# Editing a minibinder against YwlE

The target is the low molecular weight protein-tyrosine-phosphatase YwlE, from Bacillales.

Target sequence: MRILFVCTGNTCRSPMAEVLFREQVKDLQMEIASAGVAVFEGQPASLHAQQVLGEKGLAHEHASKQITNDQINQADLIITMTQGHKIAILSHFPEATAKVYSLKEYAYGEQGDITDPYGGSLEIYRATAQELEKDLQAVREKLLKIVNEKNNEYRQDME

Starting binder sequence: DEEDERRGIVFDYLPEEGMAEAVRHFTGLIADAAAAGDEELRRRLARRFRRILRYQREEAERRRRQQ

In silico complex, binder last:
């Protein structure tokens, strides 16, 4: 199962979401990636994002990536940091409607965005990471149900 | 641009709020490159940013004509 996290620049929110979620699902067979909608490619995660991840013991090498057609097509689920990112993707790829959600929409069925921490203090980045961790735990619970249903279907088919 | 299309890169379109985020991110990156004296990086950043701004203007214009 391939999951793509998307924000604007792929240096703050989506790299943190990628790393945090990869750790949360490390015992599952999931591929986690991130991209942005307006990117200068090859940039590292912001220093504050790197510091927050380092405090959690989750050091990660990151190079920012512009979202591509191939990434959208290959993803099973696309999770955006904001509703605006979702609208941007679906403007170009309306056929992806069934697999693109904002984080709070997928996690809770609610409206809400992950605020851009860019230009903010380390404390703001810590708060953003804490918010992401909480919301991603809800995403994990939904995905565990989906994975379990697939495994049960395969066992039934083998009988 | 054509090179981006050949590699399957999605063209940028952002609602106004998302464009404000992109502006903050790129102006910050350009300022950092200038402060570091990395003129080559600054020029590459500025070129990418101008391309995003042009695409956004063209898409906004197209959407207005369709309304």
């Amino acid at each position: 199962m391939r999951i793509l996290f998307v924000c604007t620049g792929n240096t703050c929110r989506s790299p943190m979401a990628e790393v945090l979620f990869r750790e949360q699902v490390k015992d599952l067979q999931m591929e986690i990636a991130s991209a942005g909608v307006a990117v200068f490619e090859g940039q590292p995660a912001s220093l504050h994002a790197q510091q927050v991840l380092g405090e959690k013991g989750l050091a990660h090498e990151h190079a920012s990536k512009q979202i591509t057609n191939d990434q959208i097509n290959q993803a099973d689920l696309i999770i955006t940091m904001t509703q605006g990112h979702k609208i941007a993707i679906l403007s170009h790829f309306p056929e992806a409607t069934a697999k693109v959600y904002s984080l709070k929409e997928y996690a809770y069925g609610e409206q809400g965005d992950i605020t851009d921490p860019y230009g903010g203090s380390l404390e703001i980045y810590r708060a953003t990471a804490q918010e992401l961790e909480k919301d991603l735990q809800a995403v994990r619970e939904k995905l565990l149900k989906i994975v379990n249903e697939k495994n049960n279907e395969y066992r039934q088919d083998m009988e | 641009d054509e090179e981006d299309e050949r590699r399957g890169i999605v063209f940028d379109y952002l609602p106004e709020e998302g464009m404000a985020e992109a502006v903050r991110h790129f102006t910050g990156l350009i300022a950092d490159a200038a402060a570091a004296g990395d003129e080559e990086l600054r020029r590459r950043l500025a070129r990418r940013f101008r391309r995003i701004l042009r695409y956004q203007r063209e898409e906004a214009e197209r959407r207005r004509r369709q309304q």

Every structure here, and every verdict on whether an edit helps, hurts or preserves binding, is computed rather than measured.

## The binder's loop and the helices that follow it

Q: Taking the starting binder as the parent sequence, is Glu21Asn+Leu41Trp a gain, a loss or a wash?

A: A large predicted loss. Binder Glu21, in helix 2, forms a salt bridge with target Arg13 and a hydrogen bond to target Thr8, while binder Leu41, in helix 3, rests on target Phe40. The variant cannot be placed reliably on the target. Asparagine lacks the charge for the bridge and tryptophan may crowd its neighbours, so either edit could be responsible.

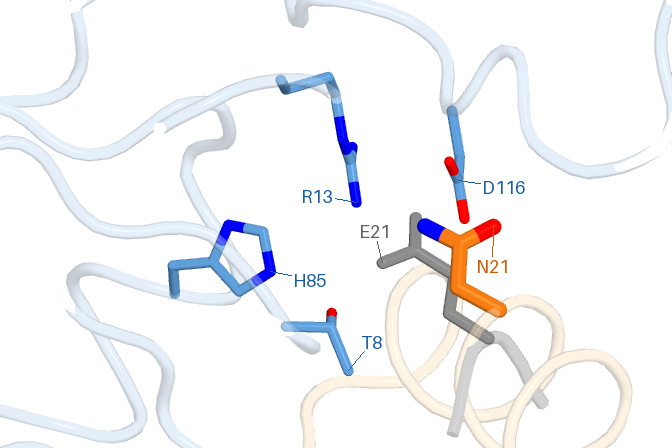
Glu21Asn, with the old side chain gray, the new one orange, and target Thr8, Arg13, His85 and Asp116 blue. These views use one predicted model apiece and draw its polar contacts as dashes; the description keeps to bonds found in a majority of the models.

Q: Does Gly8Tyr+Arg48Ile damage binding to the target?

A: It does; predicted binding suffers. In the binder's loop, Tyr8 lies against target Gln66 but loses glycine's backbone hydrogen bond with target Asn69. In helix 3, Ile48 still meets target Phe40 but cannot supply arginine's hydrogen bonds to target Gln66 and the Val39 backbone. These missing polar links probably contribute.

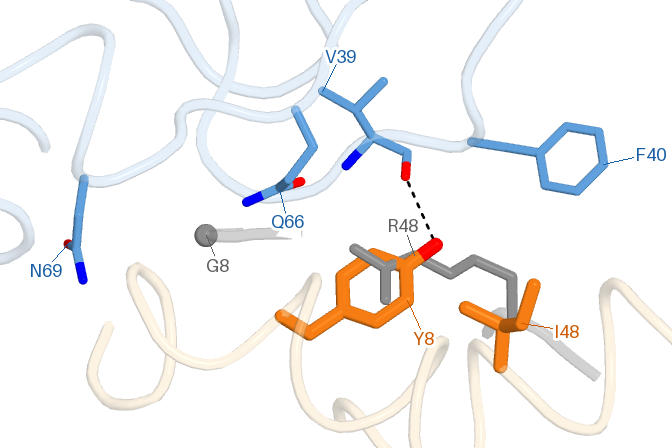
Gly8Tyr+Arg48Ile beside target Val39, Phe40, Gln66 and Asn69.

Q: Arg24Leu+His25Val: good idea or bad idea for binding?

A: Bad idea; modelled binding drops sharply, leaving no dependable bound structure. In the parent sequence, both helix 2 residues lean on target Tyr118 and engage target Asp116, Arg24 through a salt bridge and His25 through a hydrogen bond. Hydrocarbon side chains offer that acidic group no partner, a plausible cause.

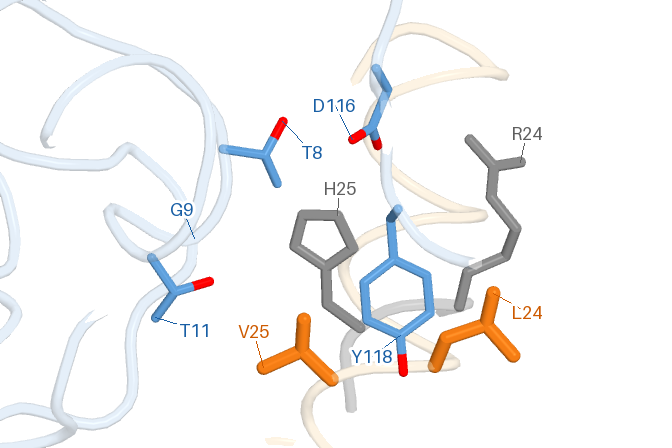
Arg24Leu+His25Val near target Gly9, Thr11, Asp116 and Tyr118.

Q: Up, down or flat: binding after Gly8Asn+Arg48Leu?

A: Down, by prediction. Binder Asn8 only grazes target His92, and the backbone bond to target Asn69 is gone. Binder Leu48, like isoleucine, keeps contact with target Phe40 but gives up the hydrogen bonds. Because positions 8 and 48 again change together, their effects remain entangled.

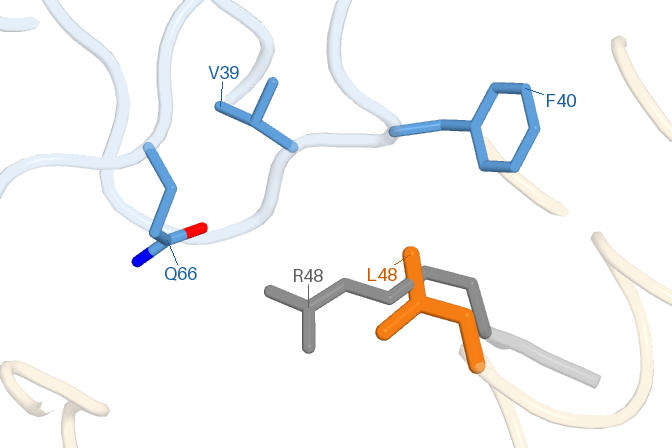
Arg48Leu with target Val39, Phe40 and Gln66.

Q: What is the net effect on binding when the parent sequence takes on Tyr13Arg+Phe26Trp?

A: A large computed loss. Beforehand, the binder's loop residue Tyr13 sits against target His92, and Phe26 of helix 2 against target Phe40. Replacing one ring with a charged chain and enlarging the other may spoil those fits, but the variant yields no trustworthy complex to inspect.

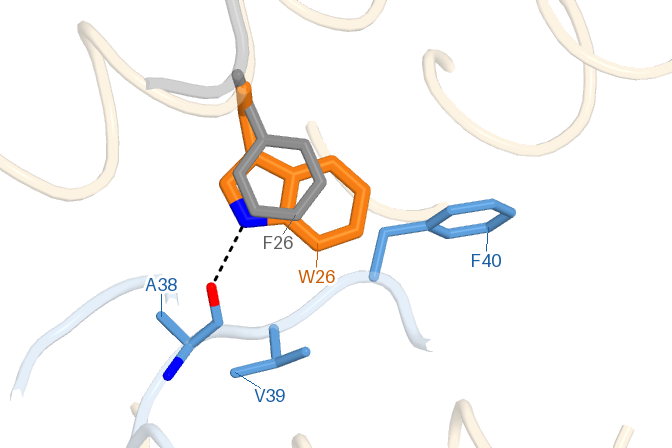
Phe26Trp next to target Ala38, Val39 and Phe40.

Q: Is Leu14Ile+Ala22Leu deleterious to binding?

A: Yes, it is predicted to be severely deleterious. Binder Leu14, in the loop, contacts target Val37, while Ala22 in helix 2 brushes target Thr8 and Ala38. Leucine may be too large for position 22, or isoleucine's branching may not suit the loop. The variant's placement is too uncertain to tell.

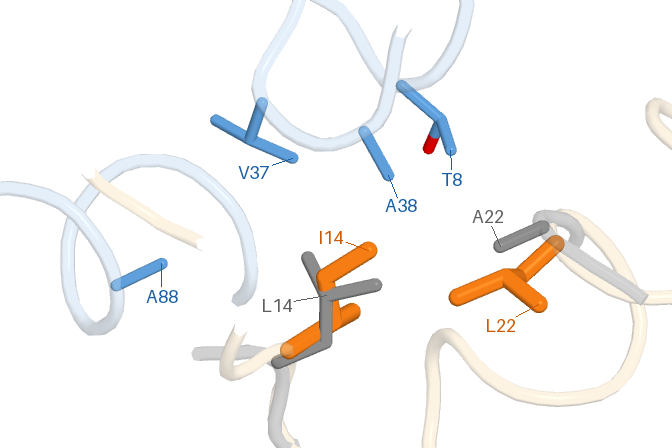
Leu14Ile+Ala22Leu among target Thr8, Val37, Ala38 and Ala88.

Q: A quick check on Glu21Lys+Phe26Leu: gain, loss or wash?

A: A heavy predicted loss, with no convincing bound arrangement. Lysine puts a positive charge where binder Glu21 pairs with target Arg13, which should turn attraction into repulsion. Leucine also removes the aromatic ring facing target Phe40, so charge need not be the whole explanation.

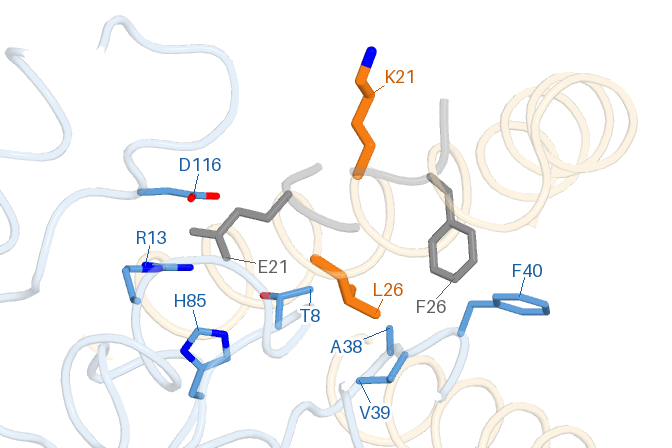
Glu21Lys+Phe26Leu with target Thr8, Arg13, Phe40 and Asp116.

Q: Does Pro15Val+Arg48Val harm binding?

A: It does; computed binding weakens. The binder shifts, and its loop position 15 moves from target Gly84 and Ile87 to Ala88. The loop gains a backbone hydrogen bond from Asp12 to target His92, but Leu14 leaves target Val37. Binder Val48 stays on target Phe40 without arginine's hydrogen bonds, and the rearranged loop apparently does not compensate.

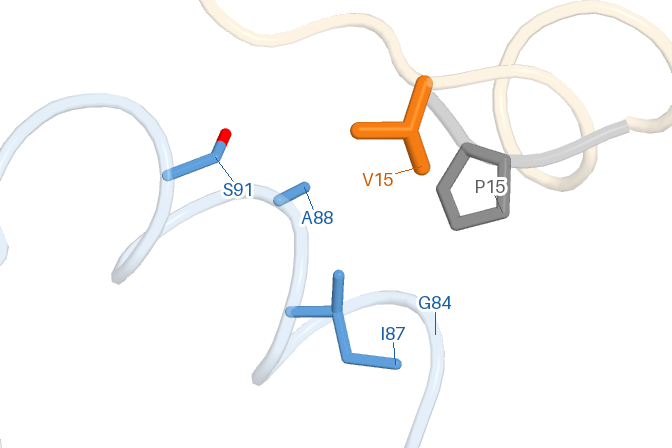
Pro15Val beside target Gly84, Ile87, Ala88 and Ser91.

Q: Is Asp12Thr+Phe26Val a good or a bad idea?

A: Bad; expected affinity falls steeply, and no reliable complex emerges. Binder Asp12, in the loop, makes only glancing contact with target Val37 and Gln66, whereas Phe26 rests on target Phe40. Valine may be too short to replace the ring, though no variant changes position 26 alone.

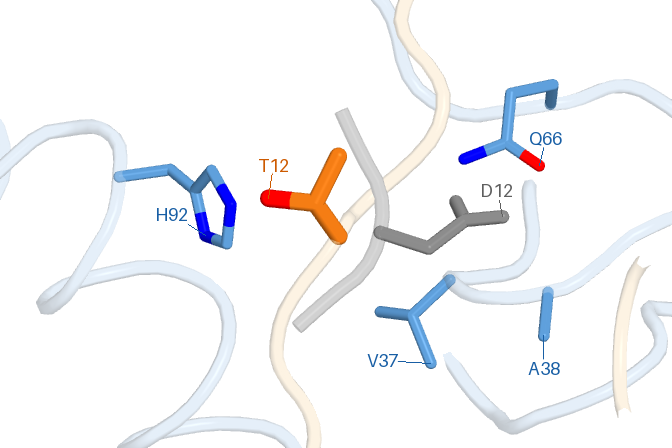
Asp12Thr near target Val37, Ala38, Gln66 and His92.

Q: Does binding go up, go down or stay flat after Gly18Glu+Glu21Lys?

A: Far down in the prediction, which leaves the binder's position unresolved. Binder Gly18, in helix 2, lies just within reach of target Thr8, where a long, charged side chain may fit poorly. Lys21 again removes the acidic partner of target Arg13.

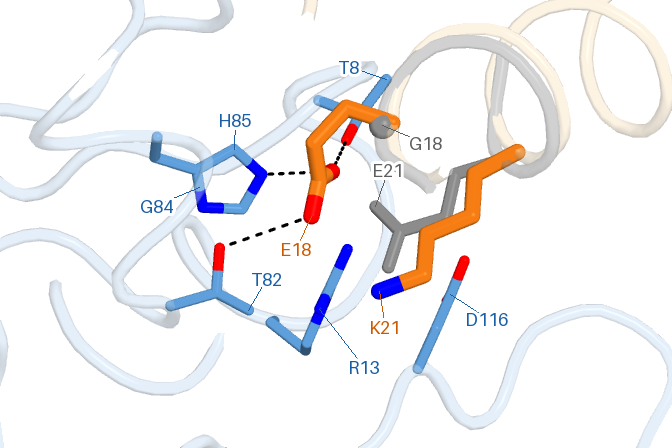
Gly18Glu+Glu21Lys with target Thr8, Arg13, Thr82, His85 and Asp116.

## Around the target's Val37, Phe40 and Gln66

Q: What is the net effect of putting Asp12Pro into the parent sequence?

A: A net gain in predicted binding, and this variant becomes the parent sequence. Where aspartate hardly reaches the target, binder Pro12 nestles against target Val37, Ile67 and Ala88. Its nonpolar ring probably suits this patch and may stiffen the loop. Binder Phe11 and Phe26 gain contact with target Gln66 and Ala38, respectively, although binder Arg48 loses its hydrogen bond to Gln66.

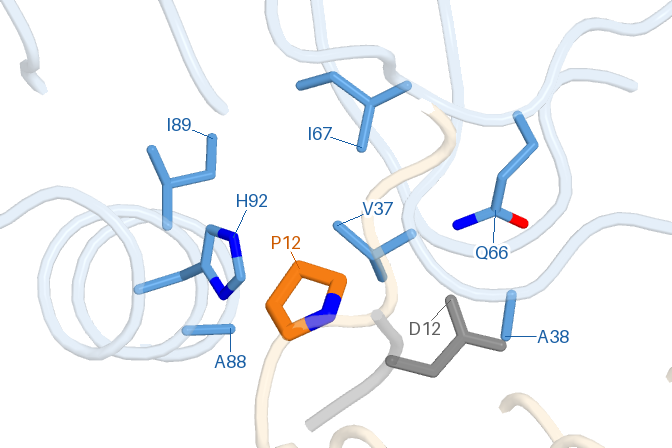
Asp12Pro among target Val37, Gln66, Ile67, Ala88 and His92.

Q: Is Phe11Leu+Leu45Ile deleterious to binding?

A: No, it is modelled as advantageous, and both edits join the parent sequence. In the loop, Leu11 touches target Gln66 more lightly than phenylalanine does; in helix 3, Ile45 stays on target Phe40. Those contacts do not explain the gain. It may be indirect, since binder Arg48 recovers its hydrogen bond to Gln66 and binder Arg63 forms one with target Ser91.

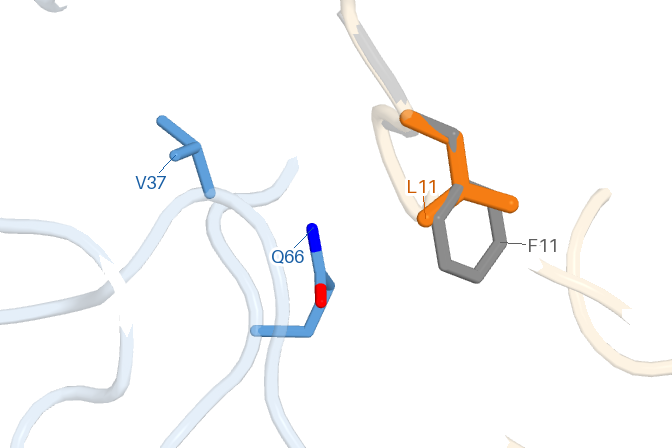
Phe11Leu next to target Val37 and Gln66.

Q: Arg7Tyr+Arg48Tyr: gain, loss or wash?

A: A predicted loss. Binder Arg7, in helix 1, has a salt bridge with target Glu41, whereas Tyr7 merely skims target Thr68. Binder Tyr48 lies on target Phe40 but makes no hydrogen bond to target Val39 or Gln66. Tyrosine seems a poor substitute for arginine's charge and flexible reach at one or both sites.

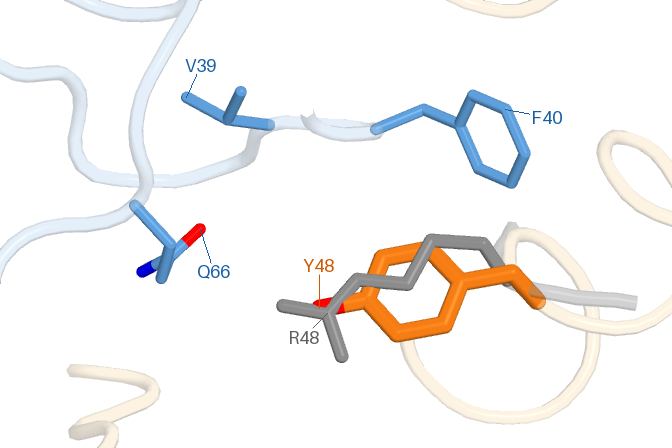
Arg48Tyr with target Val39, Phe40 and Gln66.

## Helix 2 and the start of the binder's loop

Q: Does His25Phe+Leu29Pro damage binding?

A: It does; predicted binding suffers greatly. Binder His25 now only brushes target Gly9, Thr11 and Tyr118, and Phe25 sits more closely on Gly9. However, binder Pro29 gives up leucine's contact with target Gln43, and binder Pro15 leaves target Gly84. Proline lacks the backbone hydrogen that a helix relies on, so it may distort helix 2.

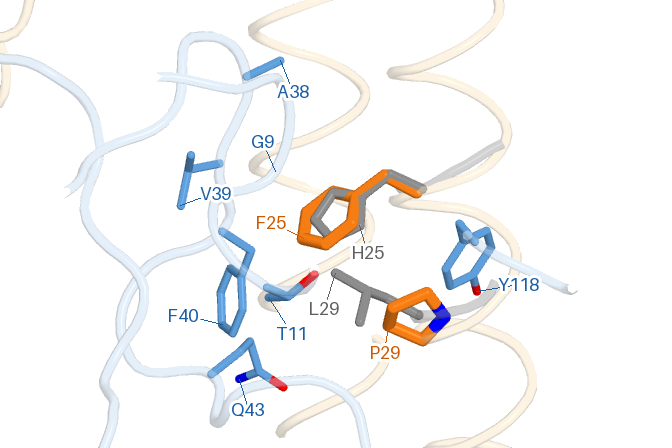
His25Phe+Leu29Pro near target Gly9, Thr11, Gln43 and Tyr118.

Q: Ile9Met+Gly18Thr: good idea or bad idea?

A: Good idea; computed affinity rises, and the parent sequence takes both edits. Binder Met9 keeps the loop's contact with target Gln66 and also reaches target Glu41. Binder Thr18 lightly meets target Thr8, Val37, Thr82, Gly84 and His85. Binder Pro15 settles onto target Ile87 and Ala88, while the bond from Arg63 to target Ser91 disappears. Either edit may help by filling spare room.

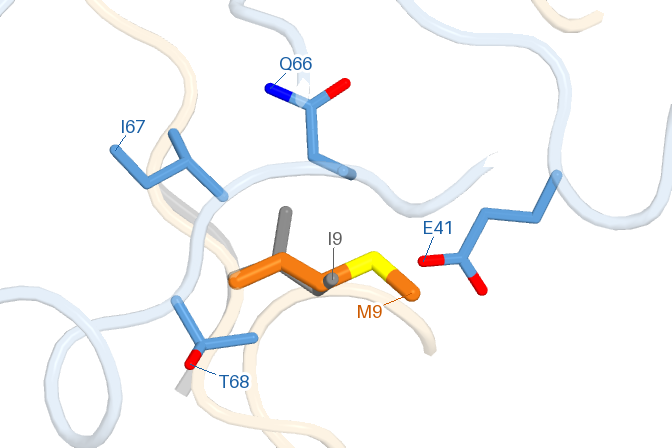
Ile9Met beside target Glu41, Gln66, Ile67 and Thr68.

Q: Up, down or flat: binding after Glu21Phe+Arg24Leu?

A: Down, as modelled. Binder Phe21 rests against target Asp116 and Leu24 against target Tyr118. Gone are the salt bridges to target Arg13 and Asp116, along with glutamate's hydrogen bonds to target Thr8 and His85. Nonpolar contact seems a poor exchange in this charged region.

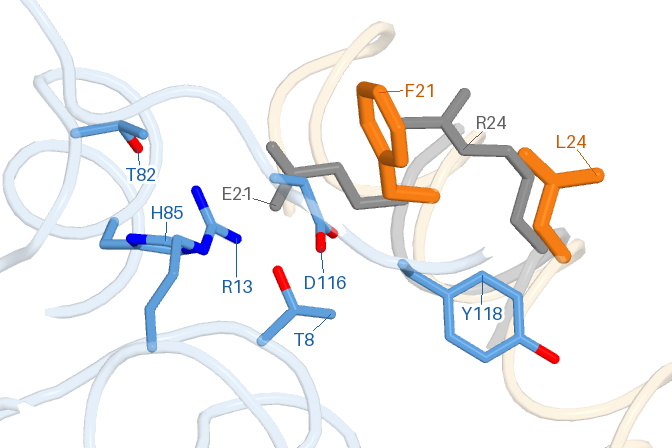
Glu21Phe+Arg24Leu with target Thr8, Arg13, His85, Asp116 and Tyr118.

Q: What is the net effect of Glu21Tyr alone?

A: A net loss in predicted binding. Binder Tyr21 contacts target Asp116 but loses the links to target Thr8, Arg13 and His85. This single edit suggests that glutamate's polar partners outweigh the cost of sitting near the similarly charged Asp116.

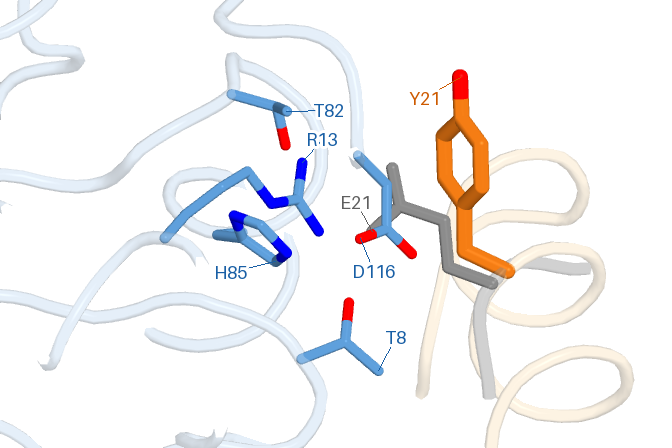
Glu21Tyr among target Thr8, Arg13, Thr82, His85 and Asp116.

Q: Is Met9Tyr+Ile45Ser deleterious to binding?

A: No, it is predicted to be about neutral, and the parent sequence stays unchanged. Binder Tyr9 keeps methionine's contacts, adds a hydrogen bond to target Glu41 and reaches target Thr68. Binder Ser45 still touches target Phe40, now joined by binder Leu29. Both edits may be tolerated, or their effects may cancel.

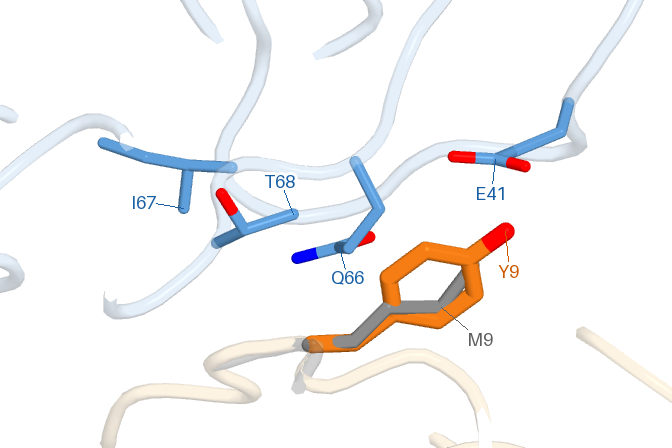
Met9Tyr beside target Glu41, Gln66, Ile67 and Thr68.

## The whole interface

The best design carries Ile9Met+Phe11Leu+Asp12Pro+Gly18Thr+Leu45Ile. It is predicted to bind far better than the start, and its interface is modelled with confidence.

Final binder sequence: DEEDERRGMVLPYLPEETMAEAVRHFTGLIADAAAAGDEELRRRIARRFRRILRYQREEAERRRRQQ

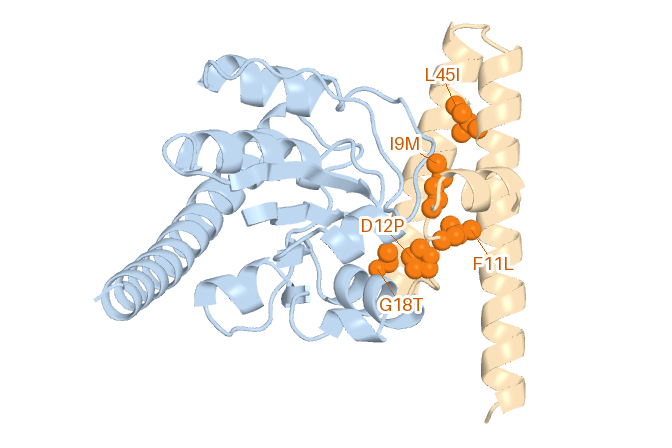
The final complex, with the target pale blue, the binder pale orange, and side chains that differ from the start as orange spheres.

In the binder's loop, the predictions favor a close, largely nonpolar fit. Pro12 against target Val37 and Ala88 has the clearest support, with binder Val10, Leu14 and Pro15 adding contact. Binder Gly8 and Val10 supply backbone hydrogen bonds, and position 9 appears to accept methionine or tyrosine reaching toward target Glu41. Binder Leu11, like Thr18 and Ile45 in the helices, is supported only as part of a paired edit.

In the helices, the predictions favor charged side chains with specific partners. Binder Glu21 facing target Arg13, Thr8 and His85 is the best-isolated case. Paired edits also point to keeping binder Arg24 for target Asp116, Arg48 for target Gln66 and the Val39 backbone, and Arg7 for target Glu41. Target Phe40 is surrounded by binder Phe26, Leu41, Arg44, Ile45 and Arg48, and every variant that replaces Phe26 fares much worse in the models.

The predictions argue against removing or reversing the charge at binder position 21, trading the bonded arginines for hydrophobic or aromatic side chains and, more tentatively, adding bulk at position 22 or proline within helix 2.